The target is a SpoVG family protein from Sulfurihydrogenibium.

Target sequence: MKVTQVNLFPFNTGRIGGRVRAVAEVVLDDLILIRDIKLIESKHGGLFLSFPKKRSGNKFVDVVEILENQQLEQIRRAVVDKYKEMMDVKPEENID

Starting minibinder sequence: SYKKMVSRIISVAKDVINEITDDPDLAEDAKEVIRKAVKLNEGKLSQRIQIKIIEIMLTENGISPFIAFDAAEEISRRLNQ

A model of the two together, with the target as the first chain:
Amino acid sequence: MKVTQVNLFPFNTGRIGGRVRAVAEVVLDDLILIRDIKLIESKHGGLFLSFPKKRSGNKFVDVVEILENQQLEQIRRAVVDKYKEMMDVKPEENID
Amino acid sequence: SYKKMVSRIISVAKDVINEITDDPDLAEDAKEVIRKAVKLNEGKLSQRIQIKIIEIMLTENGISPFIAFDAAEEISRRLNQ
């Protein structure tokens, strides 16, 4: 399974002590679109994904779960790489 | 226009907050969070993404995730009428 597209919507809650860095959408094999993925910064500085949940009574349940760890890491890397590219932006600025 | 869309989202969100809680201090805290959420965007955002950011901001500011989720759903419902 391959990540064929990442759409990333950065917003940084770090100024208010929050850990969310972006909302993401990913397309898998040009066939499956997963919306409402959160990019989160851990206490130790790593970036990880939180997949969408819905409310079920007094609980939240996952609506998407990636069952194989290597596939999860592939998705995480694709989102993180896109985020870093956008935060560096500015390849034109770096080429100066 | 994007500015009109954002203004309408904020107006609807404040009304929803007033209706889903009886606690006036919680309601005022939530309304301030909603205004901050609009300021954190990194560009023009769809209505869907803006509502999601409001939900995330409410929970990150200590508001119950159940209140945040219910508010986001009701905001979406009203905006899509």
């Amino acid at each position: 399974m391959k990540v064929t597209q990442v759409n990333l919507f950065p917003f940084n809650t770090g100024r208010i002590g929050g850990r969310v860095r972006a909302v993401a959408e990913v397309v898998l094999d040009d066939l499956i679109l997963i919306r409402d993925i959160k990019l989160i910064e851990s206490k130790h500085g790593g970036l990880f994904l939180s997949f969408p949940k819905k409310r079920s009574g007094n609980k939240f349940v996952d609506v998407v779960e990636i069952l194989e760890n290597q596939q999860l890491e592939q998705i995480r890397r694709a989102v993180v790489d896109k985020y870093k590219e956008m935060m560096d932006v500015k390849p034109e600025e770096n080429i100066d | 226009s994007y500015k009109k869309m954002v203004s309408r989202i904020i107006s609807v969100a404040k009304d929803v907050i007033n209706e889903i809680t009886d606690d006036p201090d919680l309601a005022e805290d939530a309304k301030e969070v909603i205004r901050k959420a609009v300021k954190l965007n990194e560009g023009k955002l769809s209505q869907r993404i803006q509502i999601k950011i409001i939900e995330i901001m409410l929970t990150e500011n200590g508001i119950s995730p159940f209140i945040a989720f219910d508010a986001a759903e009701e905001i979406s419902r009203r905006l899509n009428q």

Every structure and binding effect described here is computed rather than measured.

## Trial 1: E60A and F69M

The starting design is the first template, the best design so far against which each trial is judged. Its E60, in helix 3, hydrogen-bonds to target T13 and the backbone of R19 and V20. Its F69, in helix 4, rests against target K54, R55 and F60. With E60A and F69M, the binder is predicted to underperform the template.

M69 keeps the old contacts and adds target K53, whereas A60 touches only target I16. Alanine has no side-chain hydrogen-bond acceptor, which probably explains the loss, although neither change is tested alone.

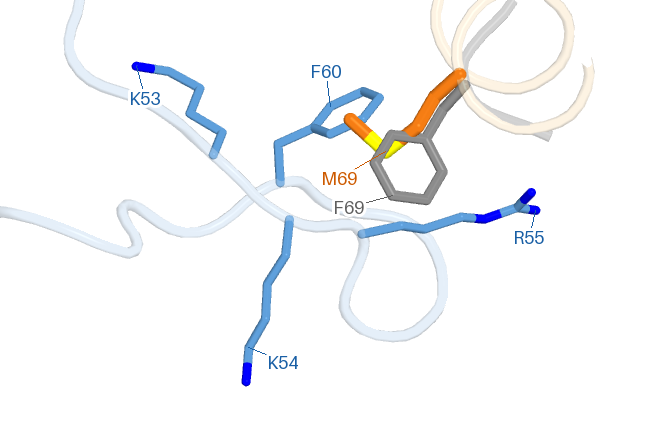
F69M beside target K53, K54, R55 and F60, with the old side chain gray, the new one orange and target residues blue. Throughout, dashed lines are the polar contacts of just the one model drawn; the text follows the consensus of the predictions, so the two can differ.

## Trial 2: F69N

F69N replaces the same ring, which lies against target K54, R55 and F60, with a small amide. With this change in place, the binder is expected to roughly match the template, which stays.

N69 touches only target F60. The ring seems dispensable, strengthening the suspicion that E60A causes the loss in trial 1.

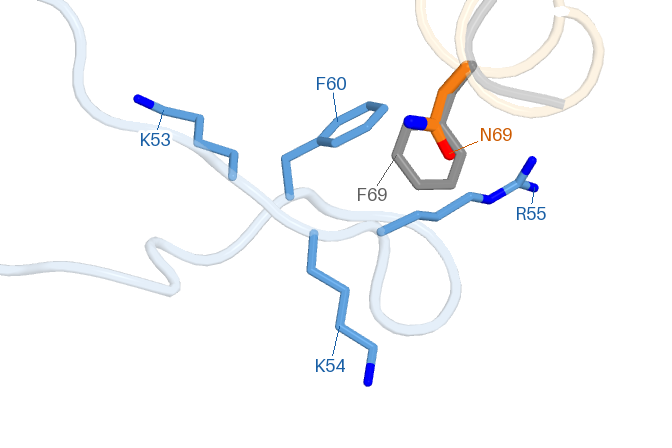
F69N beside target K53, K54, R55 and F60.

## Trial 3: R48Q and N61Y

Both positions lie in helix 3. Binder R48 sits against the like-charged target R35, and binder N61 grazes target I16. R48Q with N61Y probably impairs binding severely.

No reliable complex emerges, so there are no new contacts to read. Removing a like charge evidently does not guarantee a gain, though the bulky tyrosine could also be responsible.

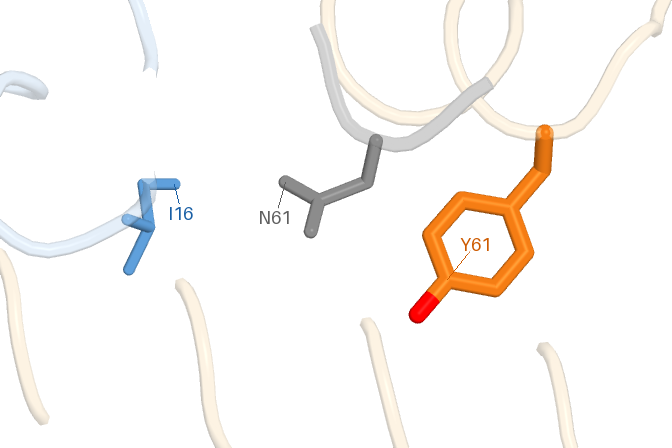
N61Y near target I16, with the variant overlaid on the template's pose.

## Trial 4: K52W and E60F

In helix 3, binder K52 leans on target D36, while E60 hydrogen-bonds to the target loop carrying T13, R19 and V20. In silico, K52W with E60F looks like a major downgrade.

The binder's placement becomes uncertain. Phenylalanine cannot replace the glutamate's hydrogen bonds, and either new ring may crowd the interface.

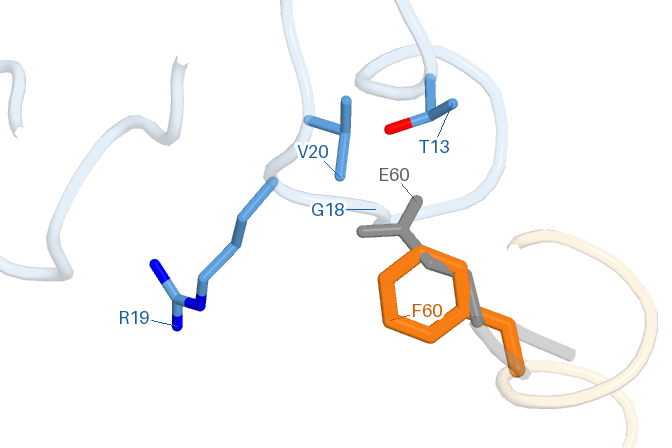
E60F among target T13, G18, R19 and V20, with the variant overlaid on the template's pose.

## Trial 5: P65D and F66E

In helix 4, binder P65 touches target F60, and F66 lies across target R55, N58, K59 and F60. With P65D and F66E applied, predicted binding is reduced.

D65 still meets target F60, but E66 touches only R55 and forms no salt bridge. Placing acids beside a basic patch is not enough here, perhaps because they are costly to shield from water next to an aromatic ring.

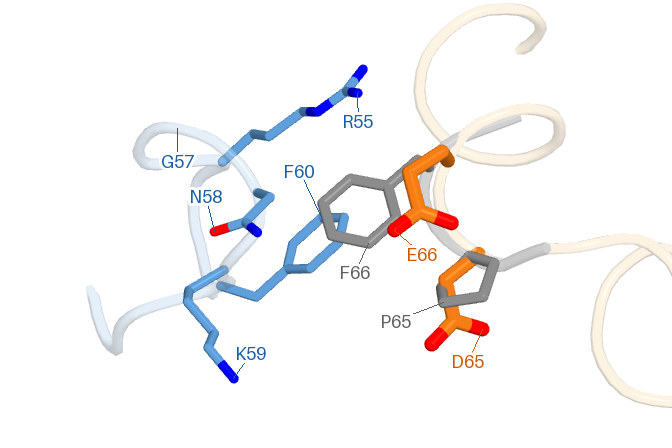
P65D and F66E beside target R55, G57, N58, K59 and F60.

## Trial 6: I56W and F66Q

Binder I56, in helix 3, nestles among target F11, V20 and K38, and F66 covers target R55 and N58 through F60. Together, I56W and F66Q are computed to weaken binding greatly.

No dependable pose is found. Tryptophan may be too large for the space isoleucine fills, but its effect cannot be separated from the glutamine's.

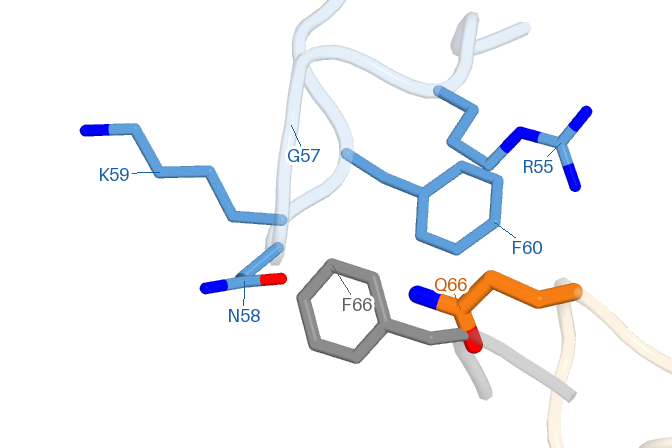
F66Q beside target R55, G57, N58, K59 and F60.

## Trial 7: I56V and D70E

I56V shortens the side chain touching target F11, V20 and K38. D70E lengthens a helix 4 acid that forms a salt bridge with target R55. The binder is predicted to fall far short of the template.

Although both changes are conservative, the complex is no longer well defined. Valine may leave a gap, or glutamate may misplace the charge.

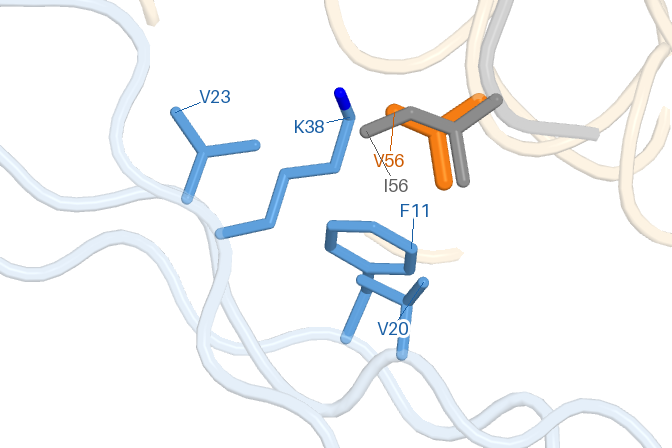
I56V among target F11, V20, V23 and K38.

## Trial 8: L40E, R48Y, E60D and D70G

Binder L40, in helix 2, brushes target F11, N12 and T13. R48 touches target R35, E60 bonds to the T13 loop, and D70 pairs with R55. With L40E, R48Y, E60D and D70G in place, the binder is expected to perform far worse.

No convincing arrangement remains. Glycine removes a salt bridge and aspartate may not reach the loop, but no single change can be blamed.

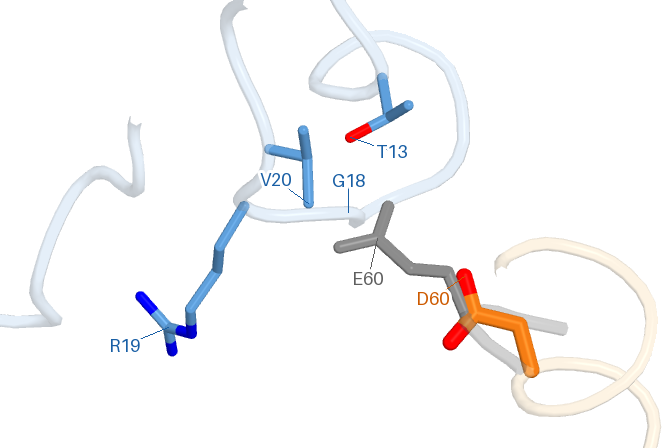
E60D among target T13, G18, R19 and V20, with the variant overlaid on the template's pose.

## Trial 9: L40M, R48E, I49M and I56F

Binder L40 skims target F11 through T13. In helix 3, R48 meets target R35, I49 meets F9, and I56 meets F11, V20 and K38. The probable effect of L40M, R48E, I49M and I56F is a large impairment.

Again the pose is unresolved. Larger and smaller replacements for I56 have now accompanied heavy losses, suggesting a close fit, though other changes always come with them.

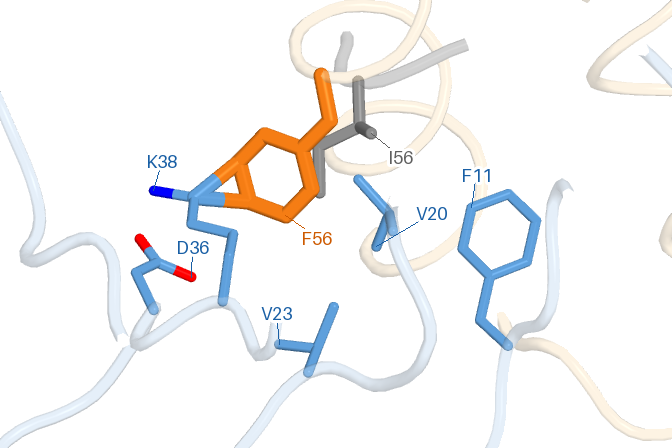
I56F among target F11, V20, V23, D36 and K38.

## Trial 10: F66N

F66N puts a short amide in place of the binder ring covering target R55, N58, K59 and F60. In silico this looks like an upgrade, and the variant becomes the template.

N66 hydrogen-bonds to target R55, including through its backbone. Elsewhere, binder L40 and N41 engage target P10 and binder D29 reaches I16, while binder F69 leaves target K54. Well-placed hydrogen bonds apparently outweigh the ring's broad contact. Polarity alone may not suffice, since the longer glutamate and glutamine appear in poorer variants.

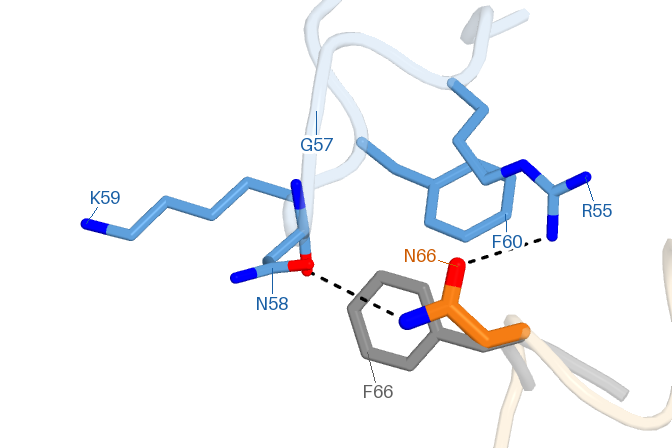
F66N beside target R55, G57, N58, K59 and F60.

## Trial 11: R48F

In this template, binder R48 remains near target R35 but also forms salt bridges with target E25 and D36. With R48F applied, predicted binding is sharply reduced.

The binder has no trustworthy pose, and this time one change is responsible. The arginine's attraction to the acids likely outweighs its repulsion from target R35, which fits the earlier losses involving glutamine, tyrosine and glutamate here.

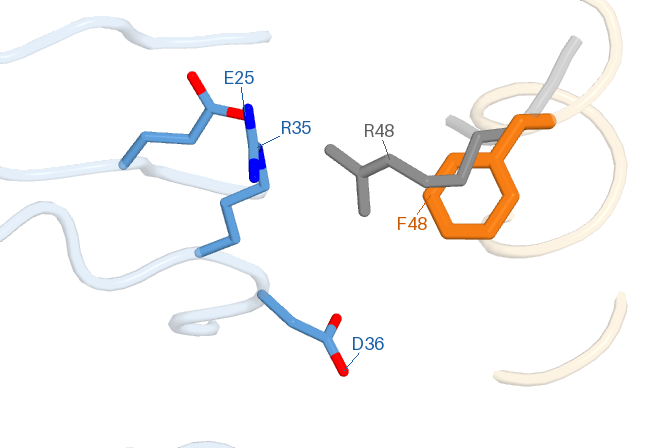
R48F beside target E25, R35 and D36.

## Trial 12: K14Q and D70E

Binder K14, in helix 1, has no lasting target contact, and D70 pairs with target R55. K14Q and D70E are computed to strengthen binding, and both enter the template.

Q14 also makes no lasting contact, and E70 keeps the salt bridge. Binder V33 and L40 gain contacts with target T13 and F11 respectively, while binder N66 loses its backbone hydrogen bond. These shifts do not clearly explain the gain. The tolerance of E70 does point toward I56V as the problem in trial 7.

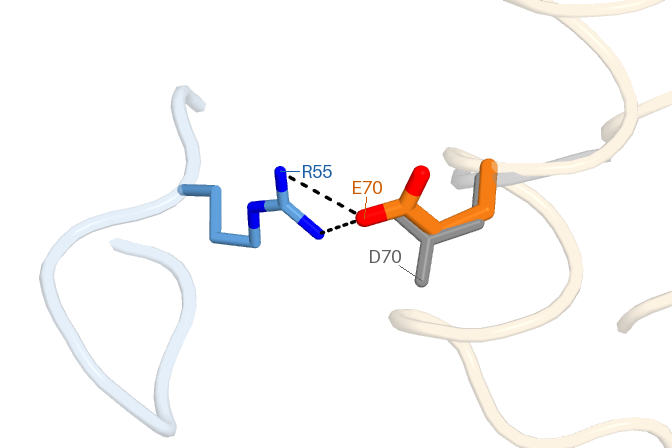
D70E beside target R55.

## Trial 13: K52L and M57F

In helix 3, binder K52 now forms a salt bridge with target D36, and M57 touches target T13. With K52L and M57F, the binder is predicted to outperform the template, so both are kept.

L52 gives up the salt bridge but touches target V23 as well as D36, while F57 only grazes T13. Binder A37 and L40 lose contact with target F11, and L40 meets target E93. Leucine's nonpolar fit against valine is a plausible source of the gain, though it is not isolated.

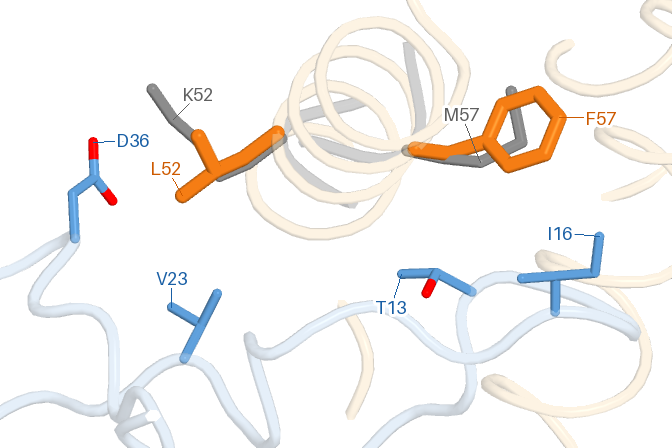
K52L and M57F near target T13, I16, V23 and D36.

## Trial 14: A37Q, L45I, R48Q and E70F

Binder A37, in helix 2, skims target F11, and the loop residue L45 rests on target F9. Binder R48 and E70 form salt bridges with target D36 and R55 respectively. With A37Q, L45I, R48Q and E70F in place, the binder is expected to trail the template by a wide margin.

No credible complex forms. Neutralizing both charged residues is the likeliest cause, although the other changes may contribute.

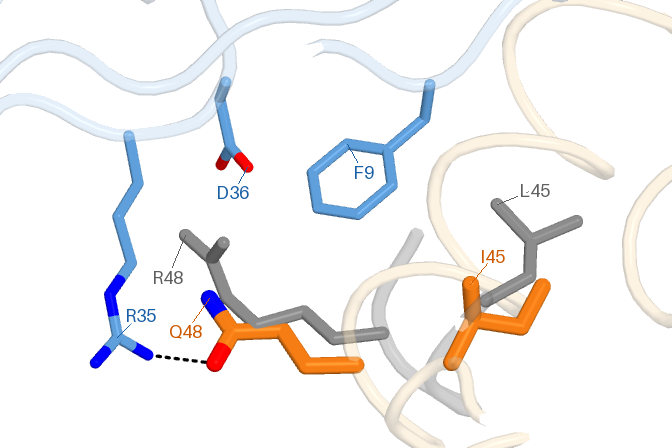
R48Q and L45I near target F9, R35 and D36.

## Trial 15: R35E, L40M, F69V and E70D

The binder's own R35, in helix 2, makes no persistent target contact. Binder L40 touches target P10 and E93 and has a backbone hydrogen bond to K90. Binder F69 meets target R55 and F60, and E70 pairs with R55. R35E, L40M, F69V and E70D give a probable improvement and are carried forward.

Binder E35 makes no steady contact either, and M40 lies against target P10 and F11. V69 and D70 preserve their predecessors' contacts, and binder E73 gains a salt bridge to target R55. The smaller valine may help helix 4 settle against that arginine, but the credit belongs to the whole set.

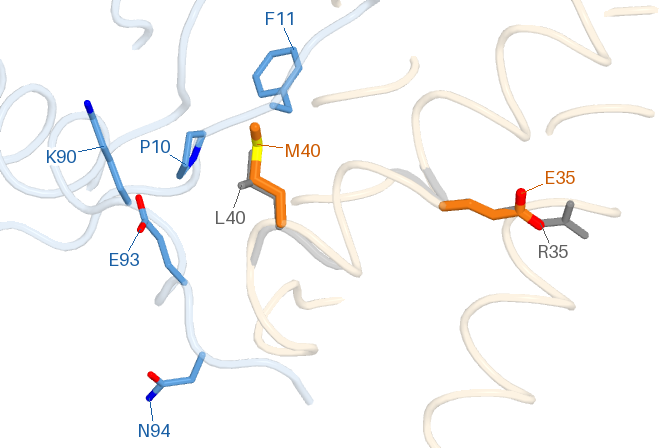
L40M and the binder's R35E, with target P10, F11, K90, E93 and N94.

## Trial 16: L52Y and E73D

Binder L52 touches target V23 and D36, and E73, in helix 4, pairs with target R55. In silico, L52Y with E73D makes little difference, and the template stays.

Y52 adds contact with target K38 and a hydrogen bond to the D36 backbone, while the shorter D73 scarcely reaches R55. A gain and a loss may cancel, or both may be minor.

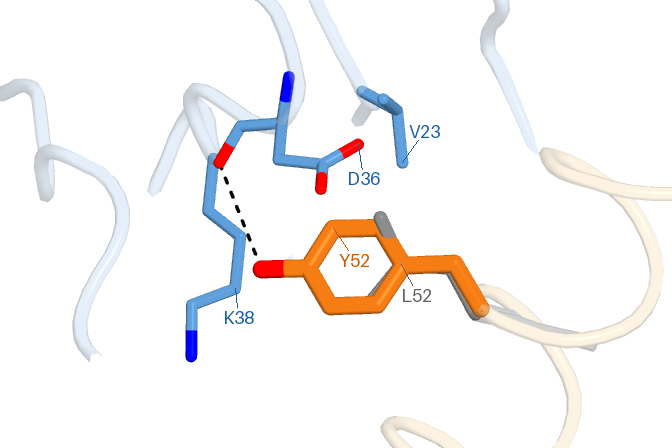
L52Y beside target V23, D36 and K38.

## Trial 17: N41L and N61I

Binder N41, in helix 2, touches target F9 and hydrogen-bonds to the P10 backbone. Binder N61 brushes target R15. With N41L and N61I applied, predicted binding is greatly reduced.

L41 touches target F11 instead, and I61 grazes I16. Binder F57 and E60 pick up contacts, but binder V33 loses target T13, and M40 loses P10 and F11. The asparagine's hydrogen bond, which leucine cannot make, probably holds helix 2 in position, though N61I may share the blame.

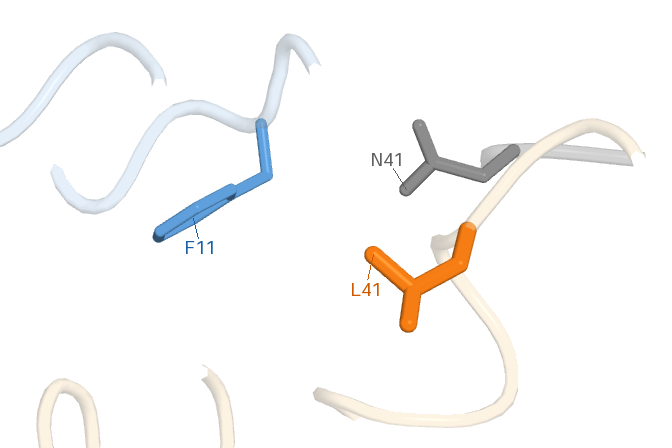
N41L beside target F11, with the template overlaid on the variant's pose.

## What the target wants

The best design comes from trial 15 and carries K14Q, R35E, L40M, K52L, M57F, F66N and F69V, with D70 restored. It is predicted to bind far better than the starting design, with a confidently modelled interface.

Final sequence: SYKKMVSRIISVAQDVINEITDDPDLAEDAKEVIEKAVKMNEGKLSQRIQILIIEIFLTENGISPNIAVDAAEEISRRLNQ

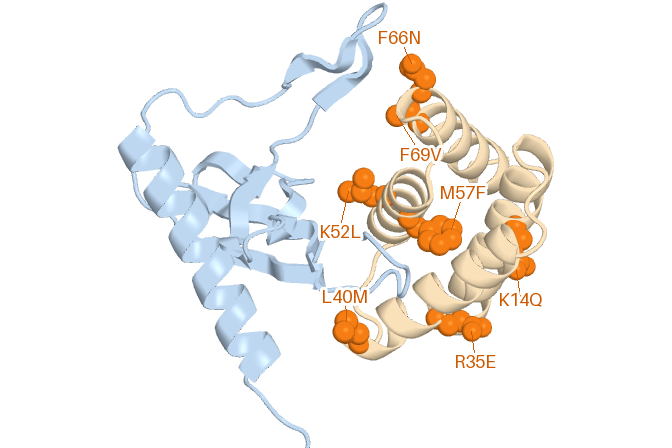
The final complex, with the target pale blue, the binder pale orange and side chains that differ from the start as orange spheres.

The predictions favor nonpolar side chains over target F9, P10, F11, V20 and V23, supplied by binder M40, L45, I49, L52, I53 and I56. Position 56 seems best left as isoleucine, whereas position 52 appears to accept tyrosine.

Around this core, they favor precisely placed polar groups: binder N41 for the target P10 backbone, E60 for the T13 loop, and R48 for target D36. Target R55 suits a short amide at binder position 66 and acids at 70 and 73, with either aspartate or glutamate serving at 70. Binder P65 and V69 cover target F60, and position 69 needs no ring.

The predictions argue against replacing binder R48, removing the hydrogen bonds of N41 or E60, resizing I56, or putting acids at both 65 and 66. Only the first warning rests on an isolated change; the others are inferred from combinations.